Scientist: A glutamate sits among methionines and aromatic rings on the strands of our target, a MoaF-like domain-containing protein. What suits that surface?

The target sequence is MSKSFPYANRKFKLQMDNGLEVTNAYSGDGKTLNIEFLNGALKGTAMSVPFTWKAVTDKHFLISWQETDKSTVVHCDNFADKKSYAYYTMMDGSFFVMEGVIEEMA

The starting nanobody is QLQLVESGGGLVQAGGSLRLSCTASGSYSAIGWFRQGPGKEREFVAVIIASDGKTYYVDSVKGRFTISRDNAKNTLYLQMNSLKSEDTAVYYCAAATIISAQYFHYWGKGTRVTVSS

In silico complex, binder last:
């Protein structure tokens, strides 16, 4: 029996220390993440990505995906303590590290 | 390295139409248009998301501008109708390699659009 993603059908707001603000909405089957941009140049746009996840502790979830050009995003999200850590590696070698607050939306 | 080459800018009367083109030399996660008017900061105009083809527009151009692409030619278009003097700007084609960070790494040199009254 495969494990299900505990946060399926749930939606979270992220506010990161570089100024990025998004919502992360997880699909009911726990395999797709919809990201909507709340600020910046792409405010009001959204994207959907298939993602993988692993519970590292009771509180810490690795959540990762690749974008179309194979750039890679890894999050370590602590939903219980409302902390998010994100590591972004681009195909051109650019590398972004950010952290912030993650809160469930009503 | 992704290169973006714009064309199609020019002088046009208010109420007129113009179509901009941008040819891309490679792949991207999102591609779109930004513009910078006289004395203003660069602003988002429109974008296409490569994975699902969805399009998004800044409110001031909705209903007037249409973004589209021809994947066989790897070419992006902006059809601008009902042009207004406030649309006067240098228009830049830009491409993102990571949309989730809103990182537009690649930029064209721009094409000037002037809308006369």
């Amino acid at each position: 029996m495969s494990k299900s993603f505990p946060y399926a059908n749930r939606k979270f707001k992220l506010q990161m220390d570089n100024g990025l603000e998004v919502t992360n909405a997880y699909s009911g089957d726990g395999k797709t993440l919809n990201i909507e941009f709340l600020n910046g140049a792409l405010k009001g746009t959204a994207m959907s990505v298939p993602f993988t996840w692993k519970a590292v502790t009771d509180k810490h979830f690795l959540i990762s995906w690749q974008e179309t050009d194979k750039s890679t995003v890894v999050h370590c999200d602590n939903f219980a303590d409302k902390k998010s850590y994100a590591y972004y590696t681009m195909m051109d070698g650019s590398f972004f590290v950010m952290e912030g607050v993650i809160e469930e939306m009503a | 390295q992704l290169q973006l080459v714009e064309s199609g800018g020019g002088l046009v009367q208010a109420g007129g139409s113009l179509r901009l083109s941008c040819t891309a030399s490679g792949s991207y996660s999102a591609i779109g248009w930004f513009r910078q008017g006289p004395g203003k900061e660069r602003e988002f105009v429109a974008v296409i998301i490569a994975s699902d083809g969805k399009t998004y527009y800044v409110d001031s151009v909705k209903g007037r501008f249409t973004i589209s692409r021809d994947n066989a030619k790897n070419t992006l278009y902006l059809q601008m109708n009902s042009l207004k003097s406030e649309d006067t700007a240098v228009y830049y084609c830009a491409a993102a390699t990571i949309i989730s960070a809103q990182y537009f790494h690649y930029w064209g040199k721009g094409t000037r659009v002037t809308v006369s009254s």

Colleague: That glutamate is the target's Glu67. Every structure and binding effect here is computed, not measured. Numbering runs sequentially along each chain, without an antibody scheme.

Scientist: What do Ile99Gln and Phe104Lys do in the binder's CDR3 loop?

Colleague: The variant ranks lower than the start. Both mutations replace hydrophobic side chains with polar ones, but neither design has a reliable pose to explain the result.

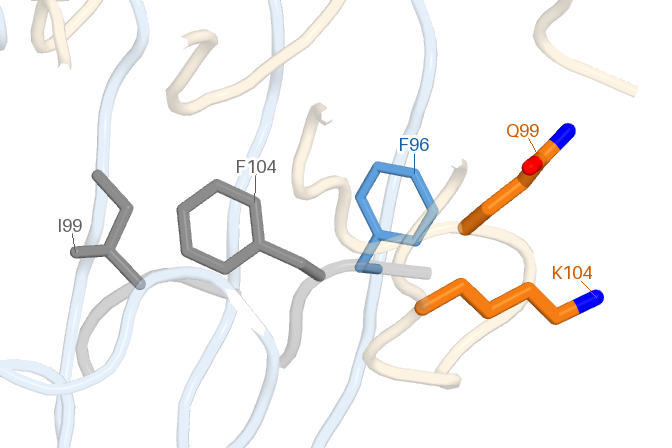
Ile99Gln and Phe104Lys near target Phe96, with the earlier binder laid onto the new pose, old side chains gray, new ones orange and target residues blue. The close-ups each come from a single predicted structure, whose polar contacts are dashed; the description keeps to bonds found in a majority of the models.

Scientist: And Ser51Asp, in CDR2?

Colleague: It ranks about the same, so the start remains the running best. Where the added charge sits is uncertain.

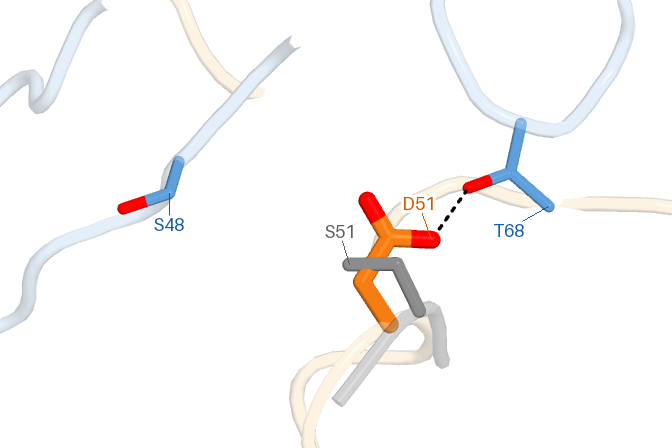
Ser51Asp with target Ser48 and Thr68.

Scientist: What about Ser29Tyr in CDR1 with Ser100Arg in CDR3?

Colleague: The pair is expected to hurt. Both side chains grow, but the binder's placement remains too doubtful to say why that might matter.

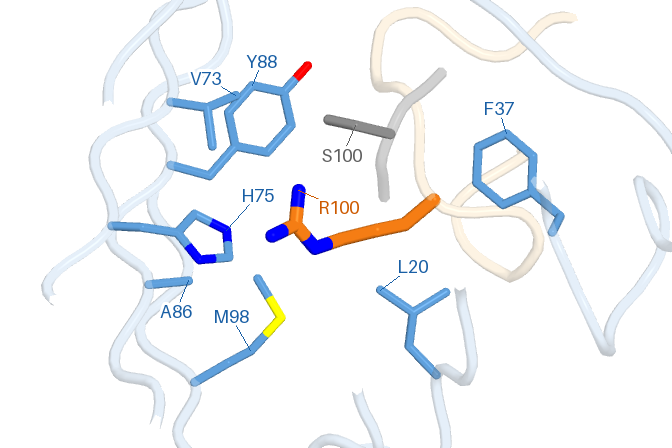
Ser100Arg with target residues including Phe37, Val73 and Tyr88.

Scientist: How does Ile98Met fare?

Colleague: It ranks higher and becomes the running best. A credible pose emerges, with binder Met98 against target Glu67, Ser71, Thr72, Val73, Tyr88 and Met90. Flexible, unbranched methionine may settle where isoleucine cannot.

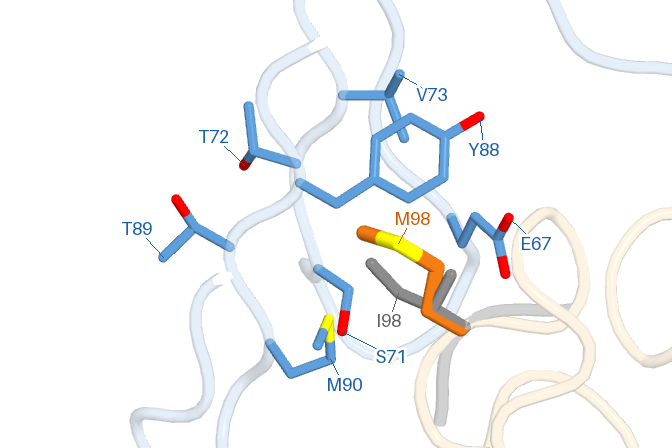
Ile98Met with target residues including Glu67, Val73, Tyr88 and Met90.

Scientist: Suppose we add Ser29Tyr and Tyr56Thr?

Colleague: That is expected to be a weaker binder. In the running best, Ser29 hydrogen-bonds to target Glu67 and Asp69, while Tyr56 lies against target Thr45 and Ala46 and bonds to the latter's backbone. The variant has no dependable pose, and either mutation could be responsible.

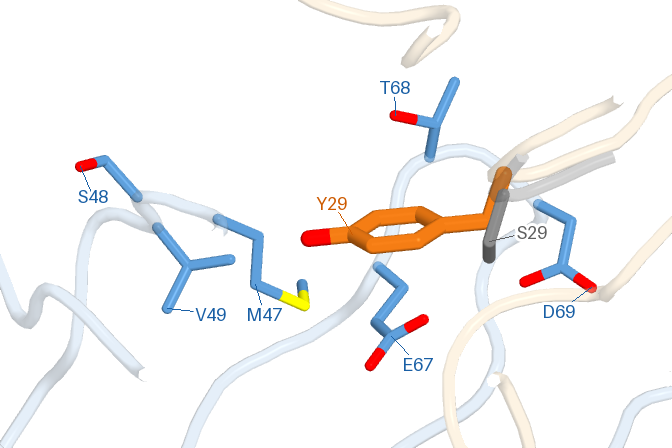
Ser29Tyr, laid onto the earlier design's pose, near target Glu67, Thr68 and Asp69.

Scientist: What about Met98Ala with Ile99Leu?

Colleague: Together they are expected to help, and both carry forward. Ala98 keeps contact with target Met90 and hydrogen-bonds through its backbone to target Ser71. Leu99 retains isoleucine's contacts with target Phe37 and Met47 and its backbone bond to Glu67, but leaves Leu42. Binder Thr97 loses its bond to target Ser71, and binder Tyr103 its packing against Ser94. These sparser contacts do not readily explain the gain.

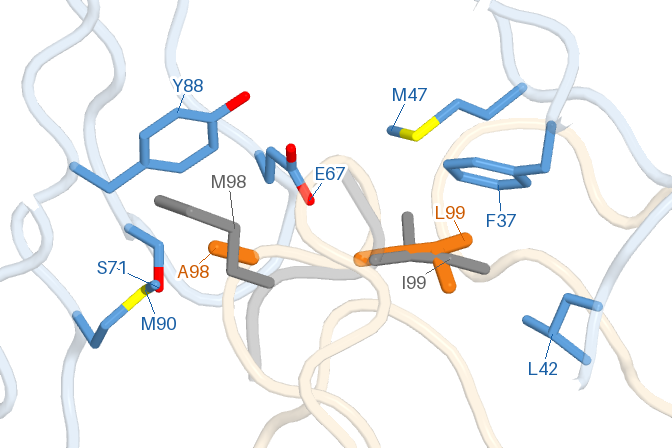
Met98Ala and Ile99Leu with target residues including Phe37, Met47, Ser71 and Met90.

Scientist: And Leu99Arg with His105Asn?

Colleague: This variant ranks higher and is the new running best. Arg99 lies along target Leu42 and Met47, keeps the backbone bond to Glu67 and adds a hydrogen bond to Ala46's backbone, plausibly using both its greasy stem and its polar tip. His105 bonded to target Asp92, which Asn105 only grazes. Elsewhere, binder Val47, Ile49 and Thr97 gain contacts while Ser27, Ser29 and Phe44 lose some. This comparison cannot separate the mutations.

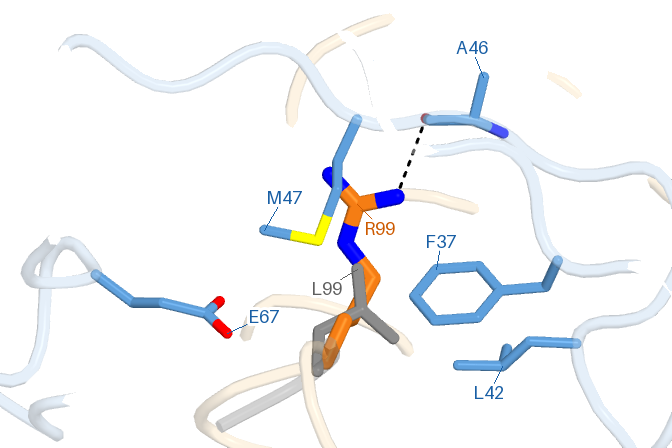
Leu99Arg with target Phe37, Leu42, Ala46, Met47 and Glu67.

Scientist: What does Tyr56Trp do, at the edge of CDR2?

Colleague: It is expected to hurt badly. Tyr56 rests against target Gly44 and Thr45, whereas the tryptophan variant cannot be placed reliably. The larger ring may not fit along that strand.

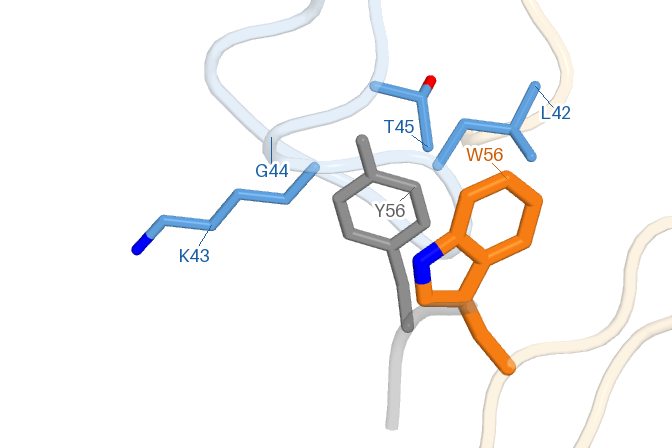
Tyr56Trp with target Leu42, Lys43, Gly44 and Thr45.

Scientist: Back in CDR3, how about Ala98Phe?

Colleague: It ranks far lower. Ala98 now sits against target Glu67, and phenylalanine leaves the pose uncertain. A rigid ring probably cannot adapt to the space as methionine could.

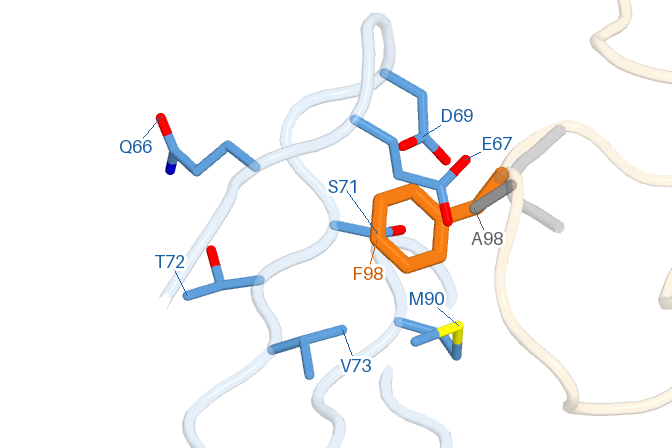
Ala98Phe, laid onto the earlier design's pose, near target Glu67, Ser71, Val73 and Met90.

Scientist: And Ala98Thr?

Colleague: That is expected to be a much weaker binder, with no trustworthy pose to replace alanine's fit against target Glu67. Threonine, like the original isoleucine, branches beside the backbone, which suggests that shape matters here as well as size.

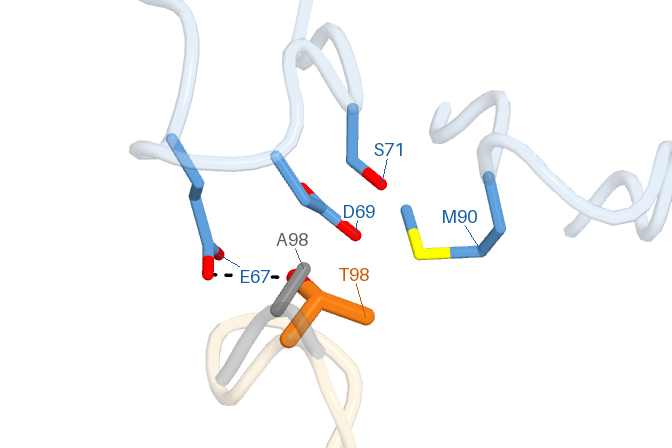
Ala98Thr with target Glu67, Asp69, Ser71 and Met90.

Scientist: What happens with Tyr56Thr and Asn105Arg?

Colleague: The pair ranks far lower and leaves the placement unresolved. It removes the ring lying on target Gly44 and Thr45 and the asparagine brushing target Asp92. Every replacement of Tyr56 so far accompanies a drop, but Arg105 could contribute too.

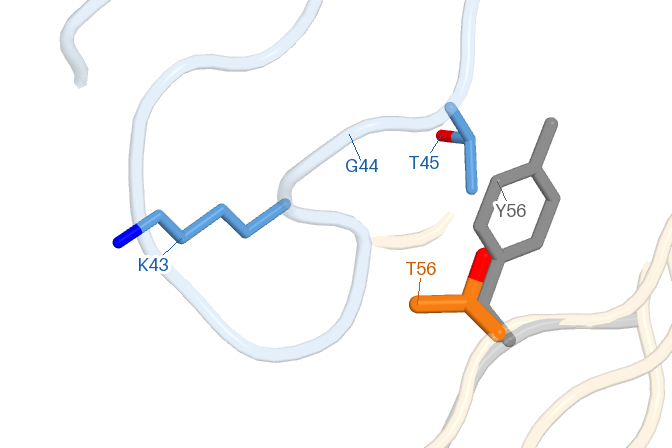
Tyr56Thr, laid onto the earlier design's pose, with target Lys43, Gly44 and Thr45.

Scientist: What if Arg99Leu restores the leucine, leaving Asn105 in place?

Colleague: It is expected to hurt. Leu99 touches target Phe37, Leu42 and Met47 and keeps the backbone bond to Glu67, but loses the bond to Ala46. That may give arginine its edge over leucine, without showing that the bond is essential.

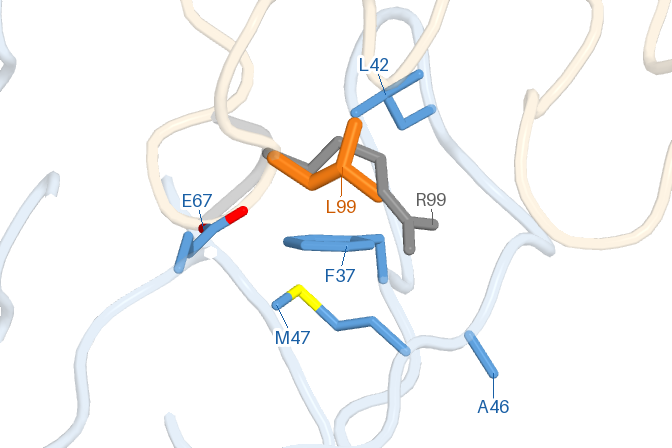
Arg99Leu with target Phe37, Leu42, Ala46, Met47 and Glu67.

Scientist: And Arg99Ile?

Colleague: It ranks lower, so arginine stays. Isoleucine keeps the contacts with target Leu42, Met47 and Glu67, but not Ala46. Binder Ser27, Ser29 and Phe44 regain contacts with target Asp69, Glu67 and Leu42, respectively. Meanwhile, binder Phe44, Val47 and Thr97 give up packing against target Ala41, Leu42 and Asp69. No single cause stands out.

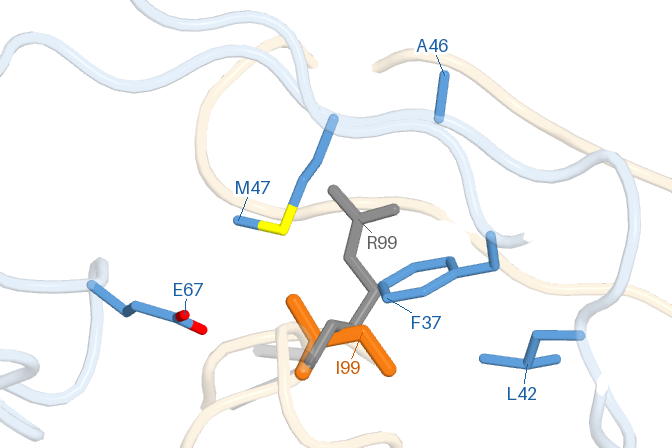
Arg99Ile with target Phe37, Leu42, Ala46, Met47 and Glu67.

Scientist: How does Thr97Arg do?

Colleague: A much weaker binder is expected. Thr97 nestles against target Asp69 and hydrogen-bonds to it, while the arginine variant has no clear pose. Opposite charge apparently cannot substitute for a short side chain's close fit.

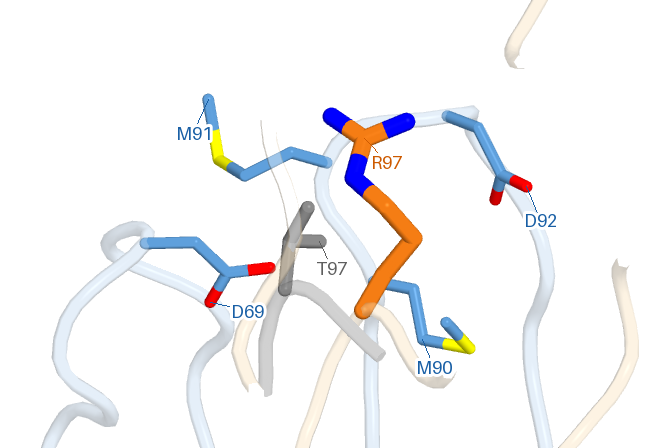
Thr97Arg with target Asp69, Met90, Met91 and Asp92.

Scientist: What about Arg99Val?

Colleague: It ranks far higher and becomes the running best. Val99 keeps the packing against target Met47 and the backbone bond to Glu67, giving up Leu42 and Ala46. Binder Ser27, Ser29 and Phe44 regain their contacts, while Val47, Ile49 and Thr97 lose some packing. Isoleucine restores those same contacts, so they cannot alone explain the gain. Perhaps the smaller valine lets the loop seat better.

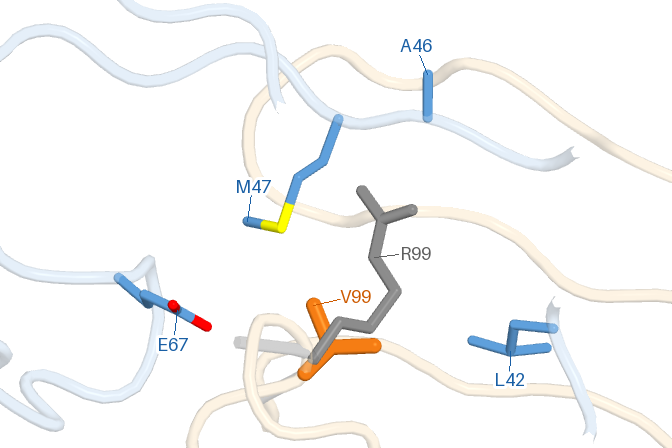
Arg99Val with target Leu42, Ala46, Met47 and Glu67.

Scientist: And Ser51Asn with Ala96Arg?

Colleague: They are expected to hurt greatly. Ser51 hydrogen-bonds to the backbone of target Ser48 and, through its own backbone, to target Thr68. Ala96 just skims target Asp69. With both enlarged the pose becomes doubtful, possibly through crowding at either position.

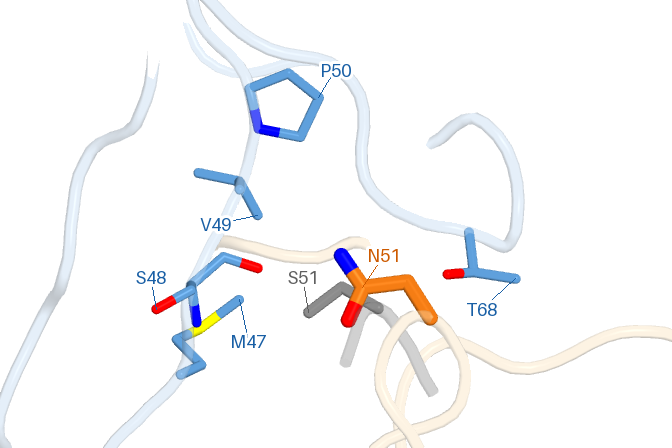
Ser51Asn, laid onto the earlier design's pose, near target Ser48, Val49 and Thr68.

Scientist: What does Gln102Gly do in CDR3?

Colleague: The variant ranks far lower. Gln102 fits against target Phe37, Gly40 and Leu42 and hydrogen-bonds to the backbone of Asn39, Ala41 and Leu42. Glycine makes only glancing contact with target Leu20, Phe37 and Leu42. Binder Tyr103 also loses its hold on target Asp92 and its bond to Ser94, so glutamine may both anchor the loop and position its neighbour.

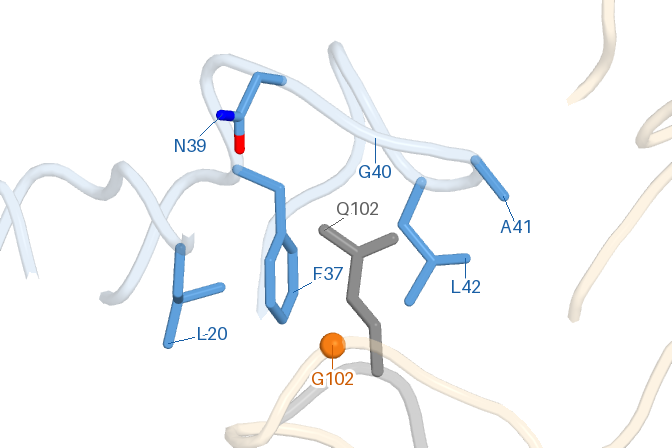
Gln102Gly with target Leu20, Phe37 and the loop from Asn39 to Leu42.

Scientist: Which design comes out best overall?

Colleague: The one carrying Ile98Ala, Ile99Val and His105Asn relative to the start. It is expected to be a much stronger binder, and its interface is predicted with confidence.

Its sequence is QLQLVESGGGLVQAGGSLRLSCTASGSYSAIGWFRQGPGKEREFVAVIIASDGKTYYVDSVKGRFTISRDNAKNTLYLQMNSLKSEDTAVYYCAAATAVSAQYFNYWGKGTRVTVSS

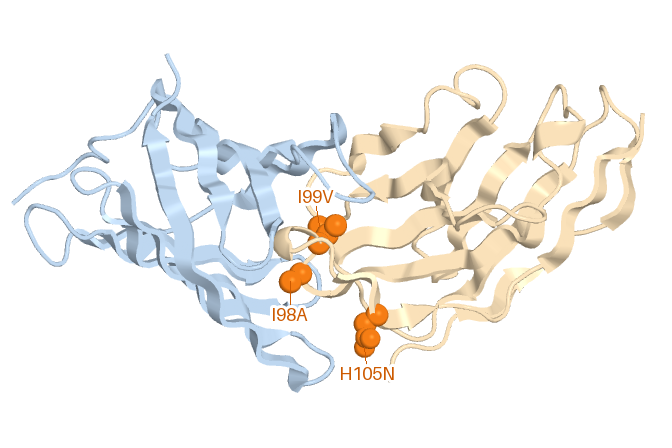
The whole final complex, with the target pale blue, the binder pale orange and side chains that differ from the start as orange spheres.

Scientist: So what does this target want from a binder?

Colleague: The predictions favor a CDR3 with compact side chains at 98 and 99, where the backbone bonds to target Ser71 and Glu67. Alanine suits 98, against target Met90, and valine suits 99, against target Met47. Around them, they favor a short polar Thr97 for target Asp69 and the amide of Gln102 for the backbone of the target's Asn39 loop. Outside CDR3, they favor Tyr56's ring along target Thr45 and Ala46.

In the final model, binder Ser29 and Ser100 also bond to target Glu67, binder Ser51 and Asp52 to target Ser48, and binder Tyr103 and Asn105 to target Asp92, though their individual importance is less certain.

The predictions argue against a ring or branching beside the backbone at 98, anything larger than valine among the side chains tried at 99, arginine at 97, tryptophan at 56 and glycine at 102. They favor close fit and well-placed hydrogen bonds over added bulk.